Researcher: How does a binder cover an exposed greasy patch while satisfying the acidic and basic side chains around it? That is the problem on this response regulator receiver protein from Solidesulfovibrio magneticus.

Target: MGDRFYKILLVDDSEANRALVEMYLEDHPYSVACTSNGYGALKCFESDLYDCILMDVEMPGMNGFEVVEKMRAIESQNGAGETPVIFLTAHDRCQYIDKIGKVSSSILLTKPIRRIDLLKNVHEMIVNH

Starting minibinder, 77 residues: NSIYEEFEQFILEAIEAIFSGDRESVEDFIQSLEDEIEELAKEAEESGDSEELEEIVEEFEDQIRLLERYKRRKASQ

Predicted structure:
């Protein structure tokens, strides 16, 4: 990772889940911005640049796939590259196999997320972008 | 339910108890986590066991240390 801090956008409607993820990342070179819903995520995304997005799938109103679809449209309109996304879901990966294949520059992790797996995948998404 | 699911649930419940200022529940959830680690460590010894169980025990102990640090930070706010 070098001597750079990377900026992470964390989107999850559970305050406890946001705290857990922040705890996992605390001793690493990440700066974490948090929001609790899709509309807040889009506001953050339009106001700043992020190296990786951690996106809860199961949110009321706008779910994580809908949020990222809108983010991809913004990126396309601006001629920007695609920000890496890690989707986080409590459900079996098989329920989302069709949707996962339609979102480029993304992977999906099933909760519970082990700290070592989160750290590994965030690093890989950033460096392989 | 995997052992990781059960362990994460106790951590999340402890975090929620920290948010509400319920110190007794925080200690109860931490004790439950410690009890699970003790059972895993005993299982590892009795089975003549794999390096895998010992690694899981270490991982869970690290997570309790992170939770205790988080608890202390919230108490100071």
């Amino acid at each position: 990772m070098g001597d750079r801090f990377y900026k992470i956008l964390l989107v999850d409607d559970s305050e406890a889940n946001r705290a857990l993820v922040e705890m996992y990342l605390e001793d690493h070179p990440y700066s974490v911005a948090c929001t609790s819903n899709g509309y807040g995520a889009l506001k953050c995304f339009e106001s700043d640049l992020y190296d990786c997005i951690l996106m809860d799938v199961e949110m009321p109103g706008m779910n994580g796939f809908e949020v990222v679809e809108k983010m991809r449209a913004i990126e396309s309109q601006n001629g920007a590259g695609e920000t890496p996304v890690i989707f986080l879901t409590a459900h079996d990966r098989c329920q989302y196999i069709d949707k996962i294949g339609k979102v480029s520059s993304s992977i999906l992790l099933t909760k519970p997320i082990r700290r070592i797996d989160l750290l590994k995948n965030v690093h890989e998404m950033i460096v392989n972008h | 339910n995997s052992i990781y699911e059960e362990f994460e649930q106790f951590i999340l419940e402890a975090i929620e108890a920290i948010f509400s200022g319920d110190r007794e529940s925080v200690e109860d959830f931490i004790q439950s986590l410690e009890d699970e680690i003790e059972e895993l460590a005993k299982e590892a010894e009795e089975s003549g066991d794999s390096e895998e169980l010992e690694e899981i025990v270490e991982e869970f102990e690290d997570q309790i240390r992170l939770l205790e640090r988080y608890k202390r930070r919230k108490a100071s706010q």

Modeller: The binder's first and third helices lie over target Ala16, Leu20 and Met23, with Glu26 and Asp27 on one flank and Arg114 and Arg115 on another. Every structure and effect here comes from comparing computed interfaces, not from measurement.

Researcher: After the binder edits p.Phe19Lys and p.Leu66Lys, how well does it bind?

Modeller: Probably far less well. Phe19 rests on target Glu15 and Ala16, and Leu66 on target Met23 and Arg115; with the lysines, no reliable pose emerges. Charging nonpolar contacts may be costly, but either edit could be responsible.

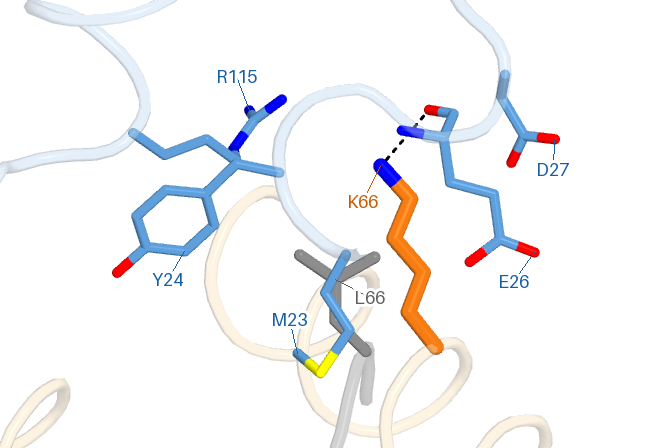
Binder p.Leu66Lys near target Met23 and Arg115, with the old side chain gray, the new orange and target residues blue. Throughout, dashed lines are the polar contacts of just the one model drawn; the discussion ignores those that don't recur across predictions.

Researcher: Would a design with p.Leu12Tyr and p.Leu66Val beat the running best?

Modeller: Probably not; it would fall far short, and its placement is uncertain. Tyrosine may crowd target Ala16 and Leu20, where Leu12 fits, while valine shortens the reach toward target Met23.

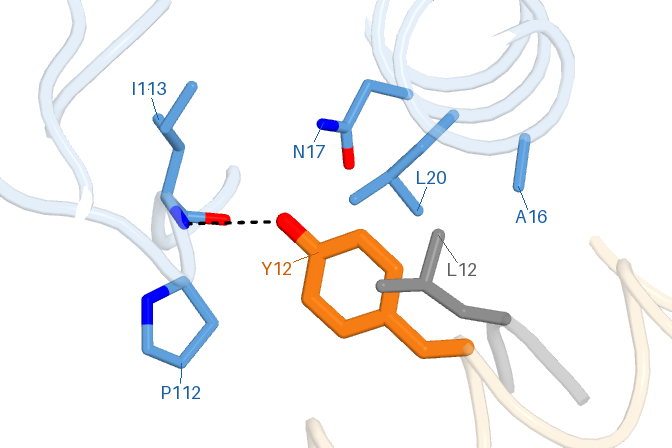
Binder p.Leu12Tyr beside target Ala16 and Leu20.

Researcher: Should I worry about p.Glu8Trp with p.Ile15Trp?

Modeller: Yes, binding is predicted to worsen sharply. Trp8 keeps target Pro112 but loses Leu20 and the hydrogen bond to Ile113's backbone. Trp15 retains isoleucine's partners, yet binder Leu12 comes off target Ala16 and Leu20, suggesting the big rings disturb neighbouring packing.

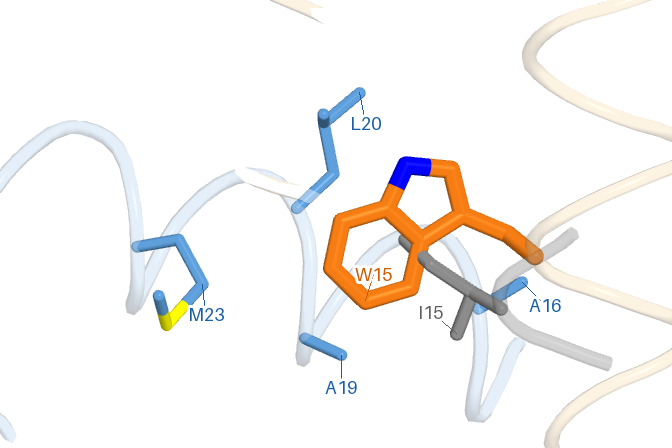
Binder p.Ile15Trp among target Ala16, Ala19, Leu20 and Met23.

Researcher: Do p.Tyr4Asp and p.Leu12Ser weaken binding?

Modeller: Yes, greatly, in the prediction, which finds no dependable pose. Small polar groups replace Tyr4's ring against target Arg114 and Leu12's hydrocarbon against target Leu20, plausibly leaving too little to bury.

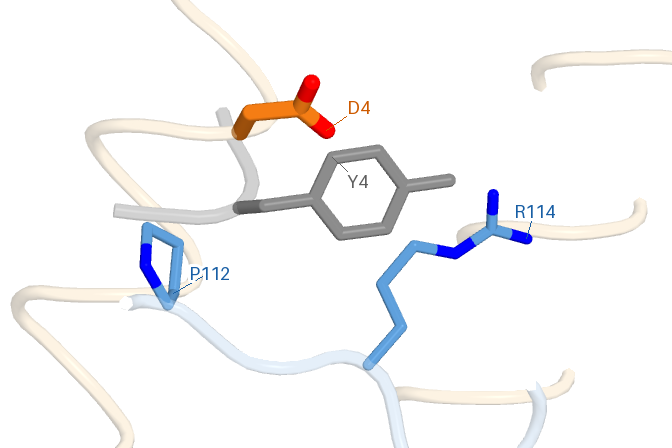
Binder p.Tyr4Asp, overlaid on the earlier pose, near target Pro112 and Arg114.

Researcher: How well does it bind after p.Leu66Phe alone?

Modeller: Probably much less well, again with no trustworthy placement. Phenylalanine is still hydrophobic, so the space by target Met23 and Arg115 may suit leucine's shape better than a rigid ring.

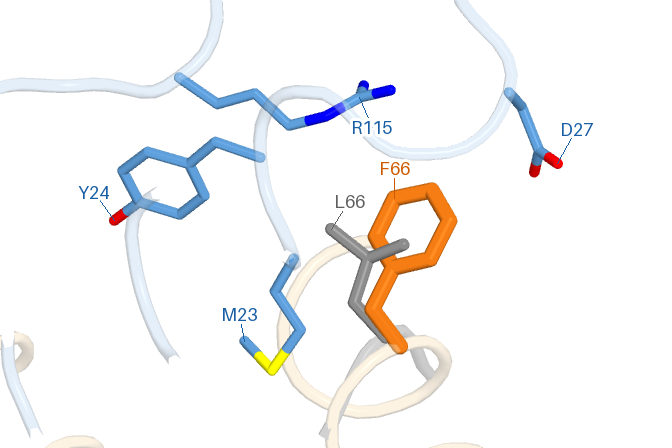
Binder p.Leu66Phe near target Met23, Tyr24 and Arg115.

Researcher: Would p.Phe19Leu beat the running best?

Modeller: Most likely, yes, and it becomes the running best. Leu19 still touches target Glu15 but no longer Ala16. The contacts don't explain the gain; perhaps a smaller side chain sits more easily at this edge.

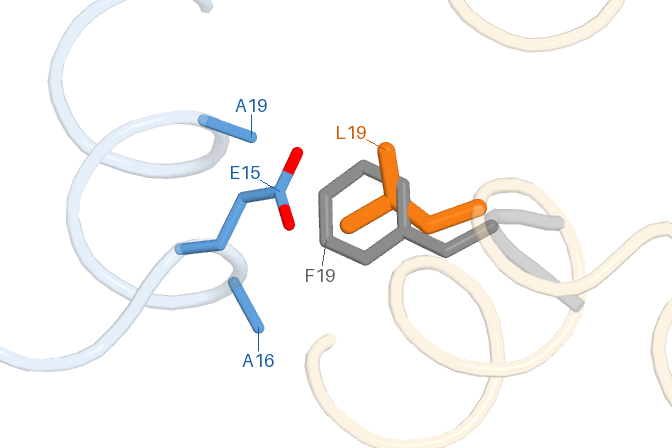
Binder p.Phe19Leu by target Glu15, Ala16 and Ala19.

Researcher: Might p.Glu8Ile with p.Leu67Tyr wreck binding?

Modeller: Yes, a large loss is predicted. Ile8 lies against target Pro112 and Arg114 but gives up Leu20 and the Ile113 hydrogen bond. Tyr67 only grazes target Met23, which leucine covers, and binder Leu66 leaves target Arg115. The blame can't be divided.

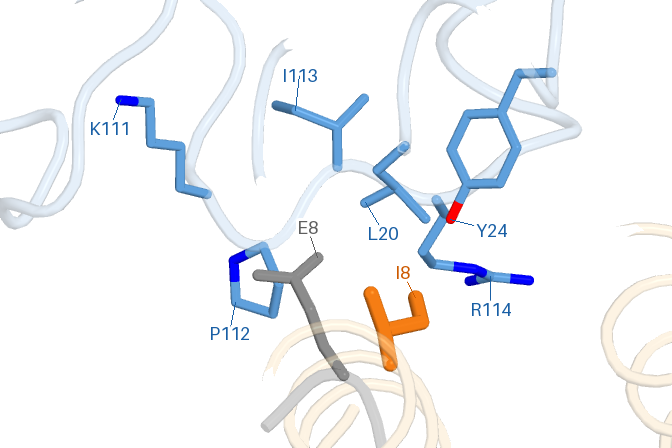
Binder p.Glu8Ile near target Leu20, Pro112, Ile113 and Arg114.

Researcher: Does p.Asp62Glu weaken binding?

Modeller: No, predicted binding is about unchanged, so Asp62 stays. The longer glutamate forms a salt bridge to target Arg115 that aspartate lacks, but exposed ion pairs often barely repay the cost of shedding water.

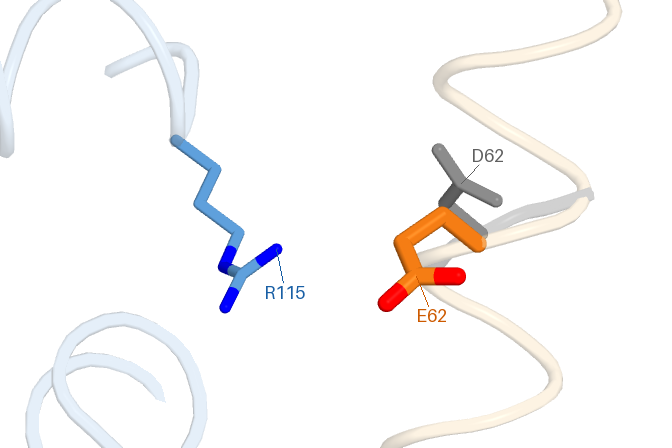
Binder p.Asp62Glu beside target Arg115.

Researcher: How well does it bind after p.Glu5Arg and p.Glu8Asp?

Modeller: Probably better, and both are carried forward. Arg5 loses glutamate's contact with target Pro112. Asp8 sits against target Pro112 and Arg114, giving up Leu20 and the Ile113 hydrogen bond. Binder Glu59 switches its salt bridge from target Arg114 to Arg115 and meets Ile116, while binder Leu19 regains target Ala16. That resettling may help, though neither edit is tested alone.

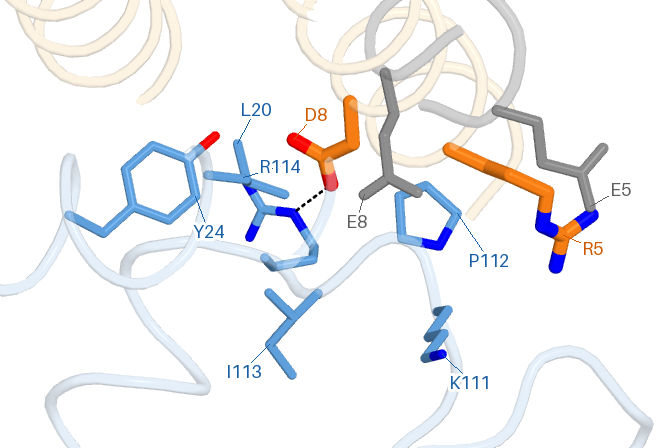
Binder p.Glu5Arg and p.Glu8Asp near target Pro112, Ile113 and Arg114.

Researcher: Would p.Glu36Val with p.Glu51Ala beat the running best?

Modeller: Probably not; they'd be even, so neither is kept. These positions, in the second and third helices, have no lasting target contact before or after.

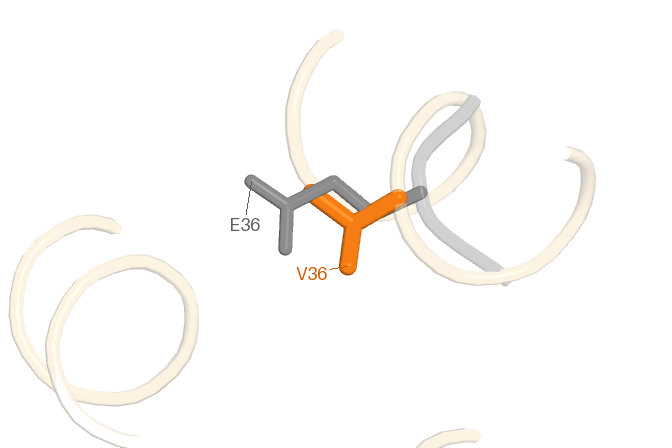
Binder p.Glu36Val, with no target residue close enough to draw.

Researcher: Should I worry about p.Gln63Phe with p.Leu66Asp?

Modeller: Yes, binding is expected to drop steeply. Phe63 lies against target Met23 and Tyr24 but cannot make glutamine's hydrogen bond to Tyr24. Asp66 pairs with target Arg115, yet puts a charge against Met23, which may cost more than the pairing returns.

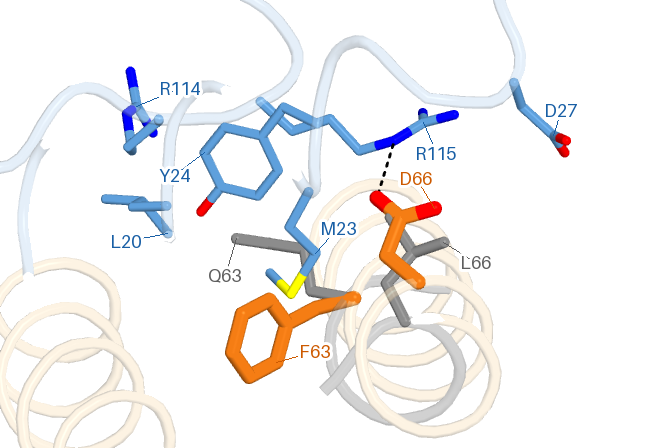
Binder p.Gln63Phe and p.Leu66Asp near target Met23, Tyr24 and Arg115.

Researcher: Does p.Gln63Tyr alone weaken binding?

Modeller: Yes, the modelled binding is much weaker. Tyr63 touches target Tyr24 and Arg115 without glutamine's hydrogen bond. Binder Asp8 bonds to Tyr24 instead, but binder Glu59 loses target Arg115 and Ile116. The slimmer amide seems to fit better.

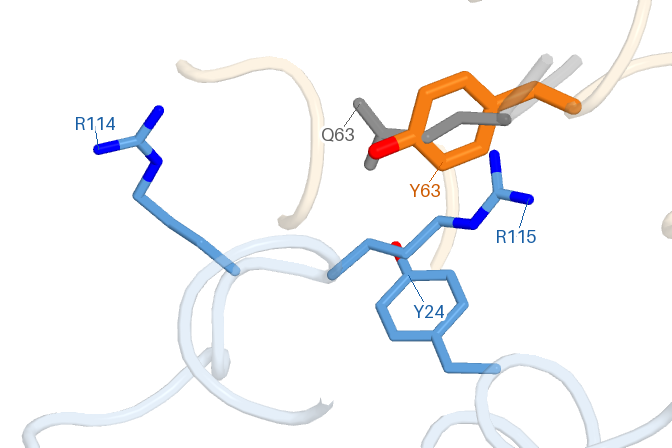
Binder p.Gln63Tyr beside target Tyr24, Arg114 and Arg115.

Researcher: How well does it bind after p.Leu12Ile and p.Leu66Val?

Modeller: Probably less well. Position 12 keeps target Ala16 and exchanges Asn17 for Leu20, while Val66 still touches target Met23. The contacts reveal little, but both newcomers branch at the beta carbon, which helices generally like less.

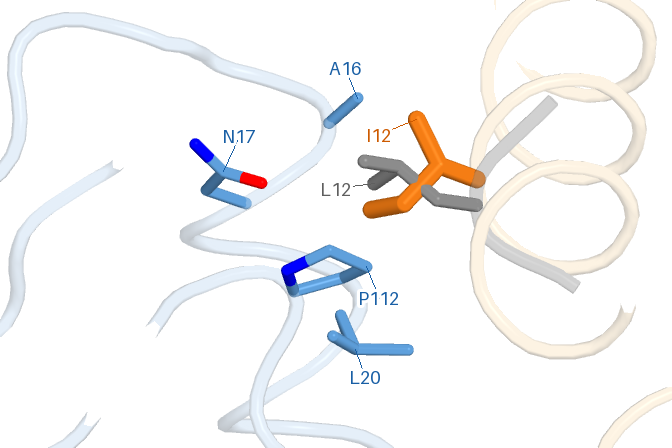
Binder p.Leu12Ile near target Ala16, Asn17 and Leu20.

Researcher: Would p.Leu66Lys by itself beat the running best?

Modeller: Probably not; it would fall short. Lys66 keeps target Met23, bonds to Glu26's backbone and pairs with Asp27. However, binder Gln63 loses its hydrogen bond to target Tyr24, and binder Glu59 leaves target Ile116. The new polar contacts apparently don't compensate.

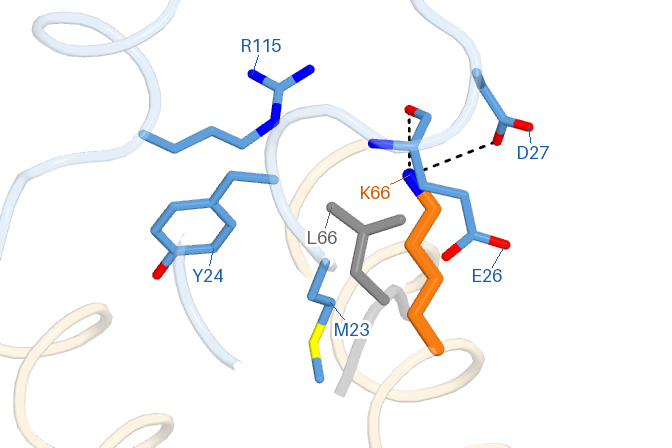
Binder p.Leu66Lys near target Met23, Glu26 and Asp27.

Researcher: Could p.Phe10Ala wreck binding?

Modeller: No, the prediction leaves binding alone, and the running best stands. Although it is in the first helix, neither Phe10 nor its replacement steadily touches the target.

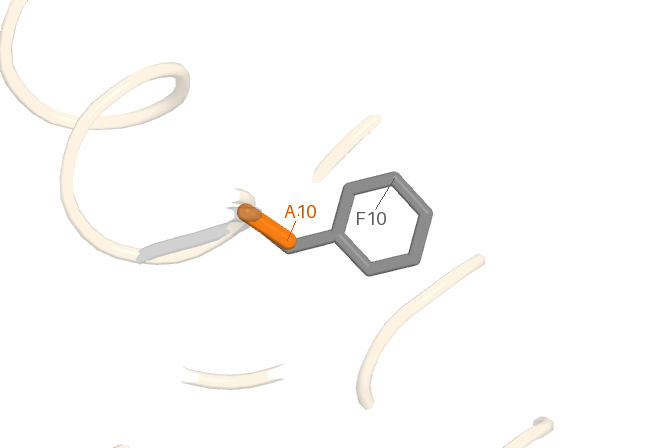
Binder p.Phe10Ala, with no target residue within drawing range.

Researcher: Does p.Lys42Arg weaken binding?

Modeller: No, computed binding holds about level, and Lys42 stays. The edit preserves the charge at a second-helix position that doesn't engage the target either way.

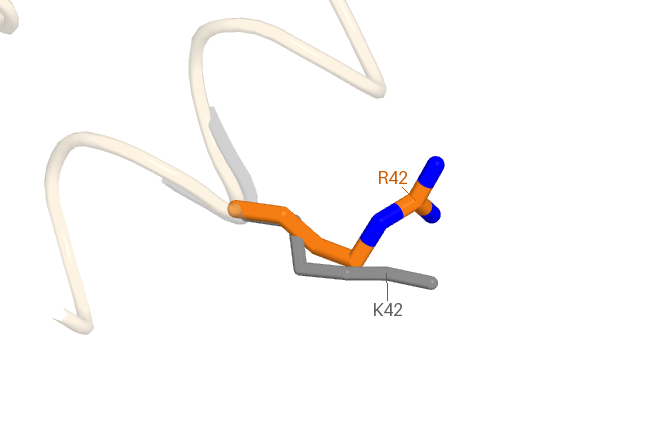
Binder p.Lys42Arg, with no target residue near enough to show.

Researcher: How well does it bind after p.Glu16Asp and p.Leu67Phe?

Modeller: Probably less well. The shorter Asp16 hardly reaches target Ala16, where glutamate rests. Phe67 only brushes target Met23, as leucine now does, and binder Tyr70 loses Met23. Thinner coverage of the patch may explain the decline.

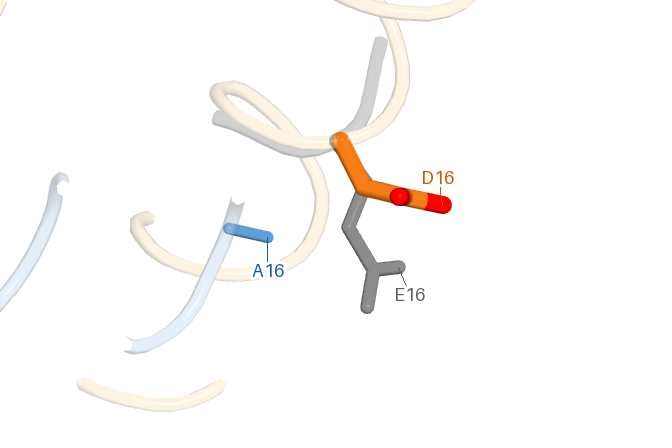
Binder p.Glu16Asp beside target Ala16.

Researcher: Would p.Arg73Lys beat the running best?

Modeller: Probably not; they'd be even, so Arg73 stays. Both form a salt bridge with target Glu26, suggesting that either positive group serves.

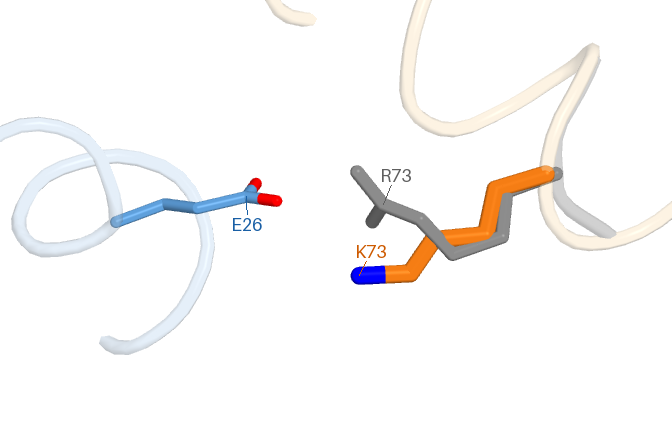
Binder p.Arg73Lys beside target Glu26.

Researcher: Which design is best overall, and what does this target want?

Modeller: The best carries p.Glu5Arg, p.Glu8Asp and p.Phe19Leu. Its interface is confidently modelled, and it is predicted to bind better than the start.

Final sequence: NSIYREFDQFILEAIEAILSGDRESVEDFIQSLEDEIEELAKEAEESGDSEELEEIVEEFEDQIRLLERYKRRKASQ

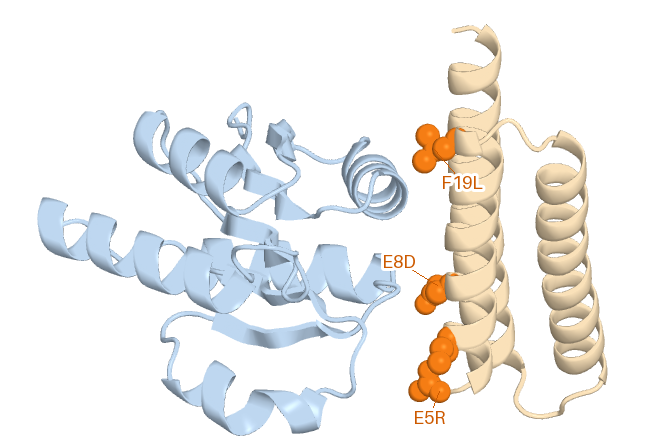
The final complex, with target pale blue, binder pale orange and changed side chains as orange spheres.

Modeller: The predictions favor a snug nonpolar centre, with binder Leu12, Ile15, Leu66 and Tyr70 covering the patch around target Ala16, Leu20 and Met23. At the edge, they prefer leucine to phenylalanine at binder position 19. They also favor slim, hydrogen-bonding Gln63 against target Tyr24.

Around that centre, the best model matches charges: binder Arg69 and a positive residue at 73 face the acidic Glu26–Asp27 flank, while binder Glu59 pairs with target Arg115. Binder Tyr4 and Asp8 meet the target's Pro112–Arg114 loop, with Asp8 favored only as tested, alongside Arg5.

The predictions disfavor aromatic rings at binder positions 63 and 66, and trading Leu66 for a charge, even one that finds a partner. Every design replacing Leu12, Ile15 or Leu67 also fares worse, though each includes another edit. Extra salt bridges and edits away from the interface bring no predicted gain by themselves.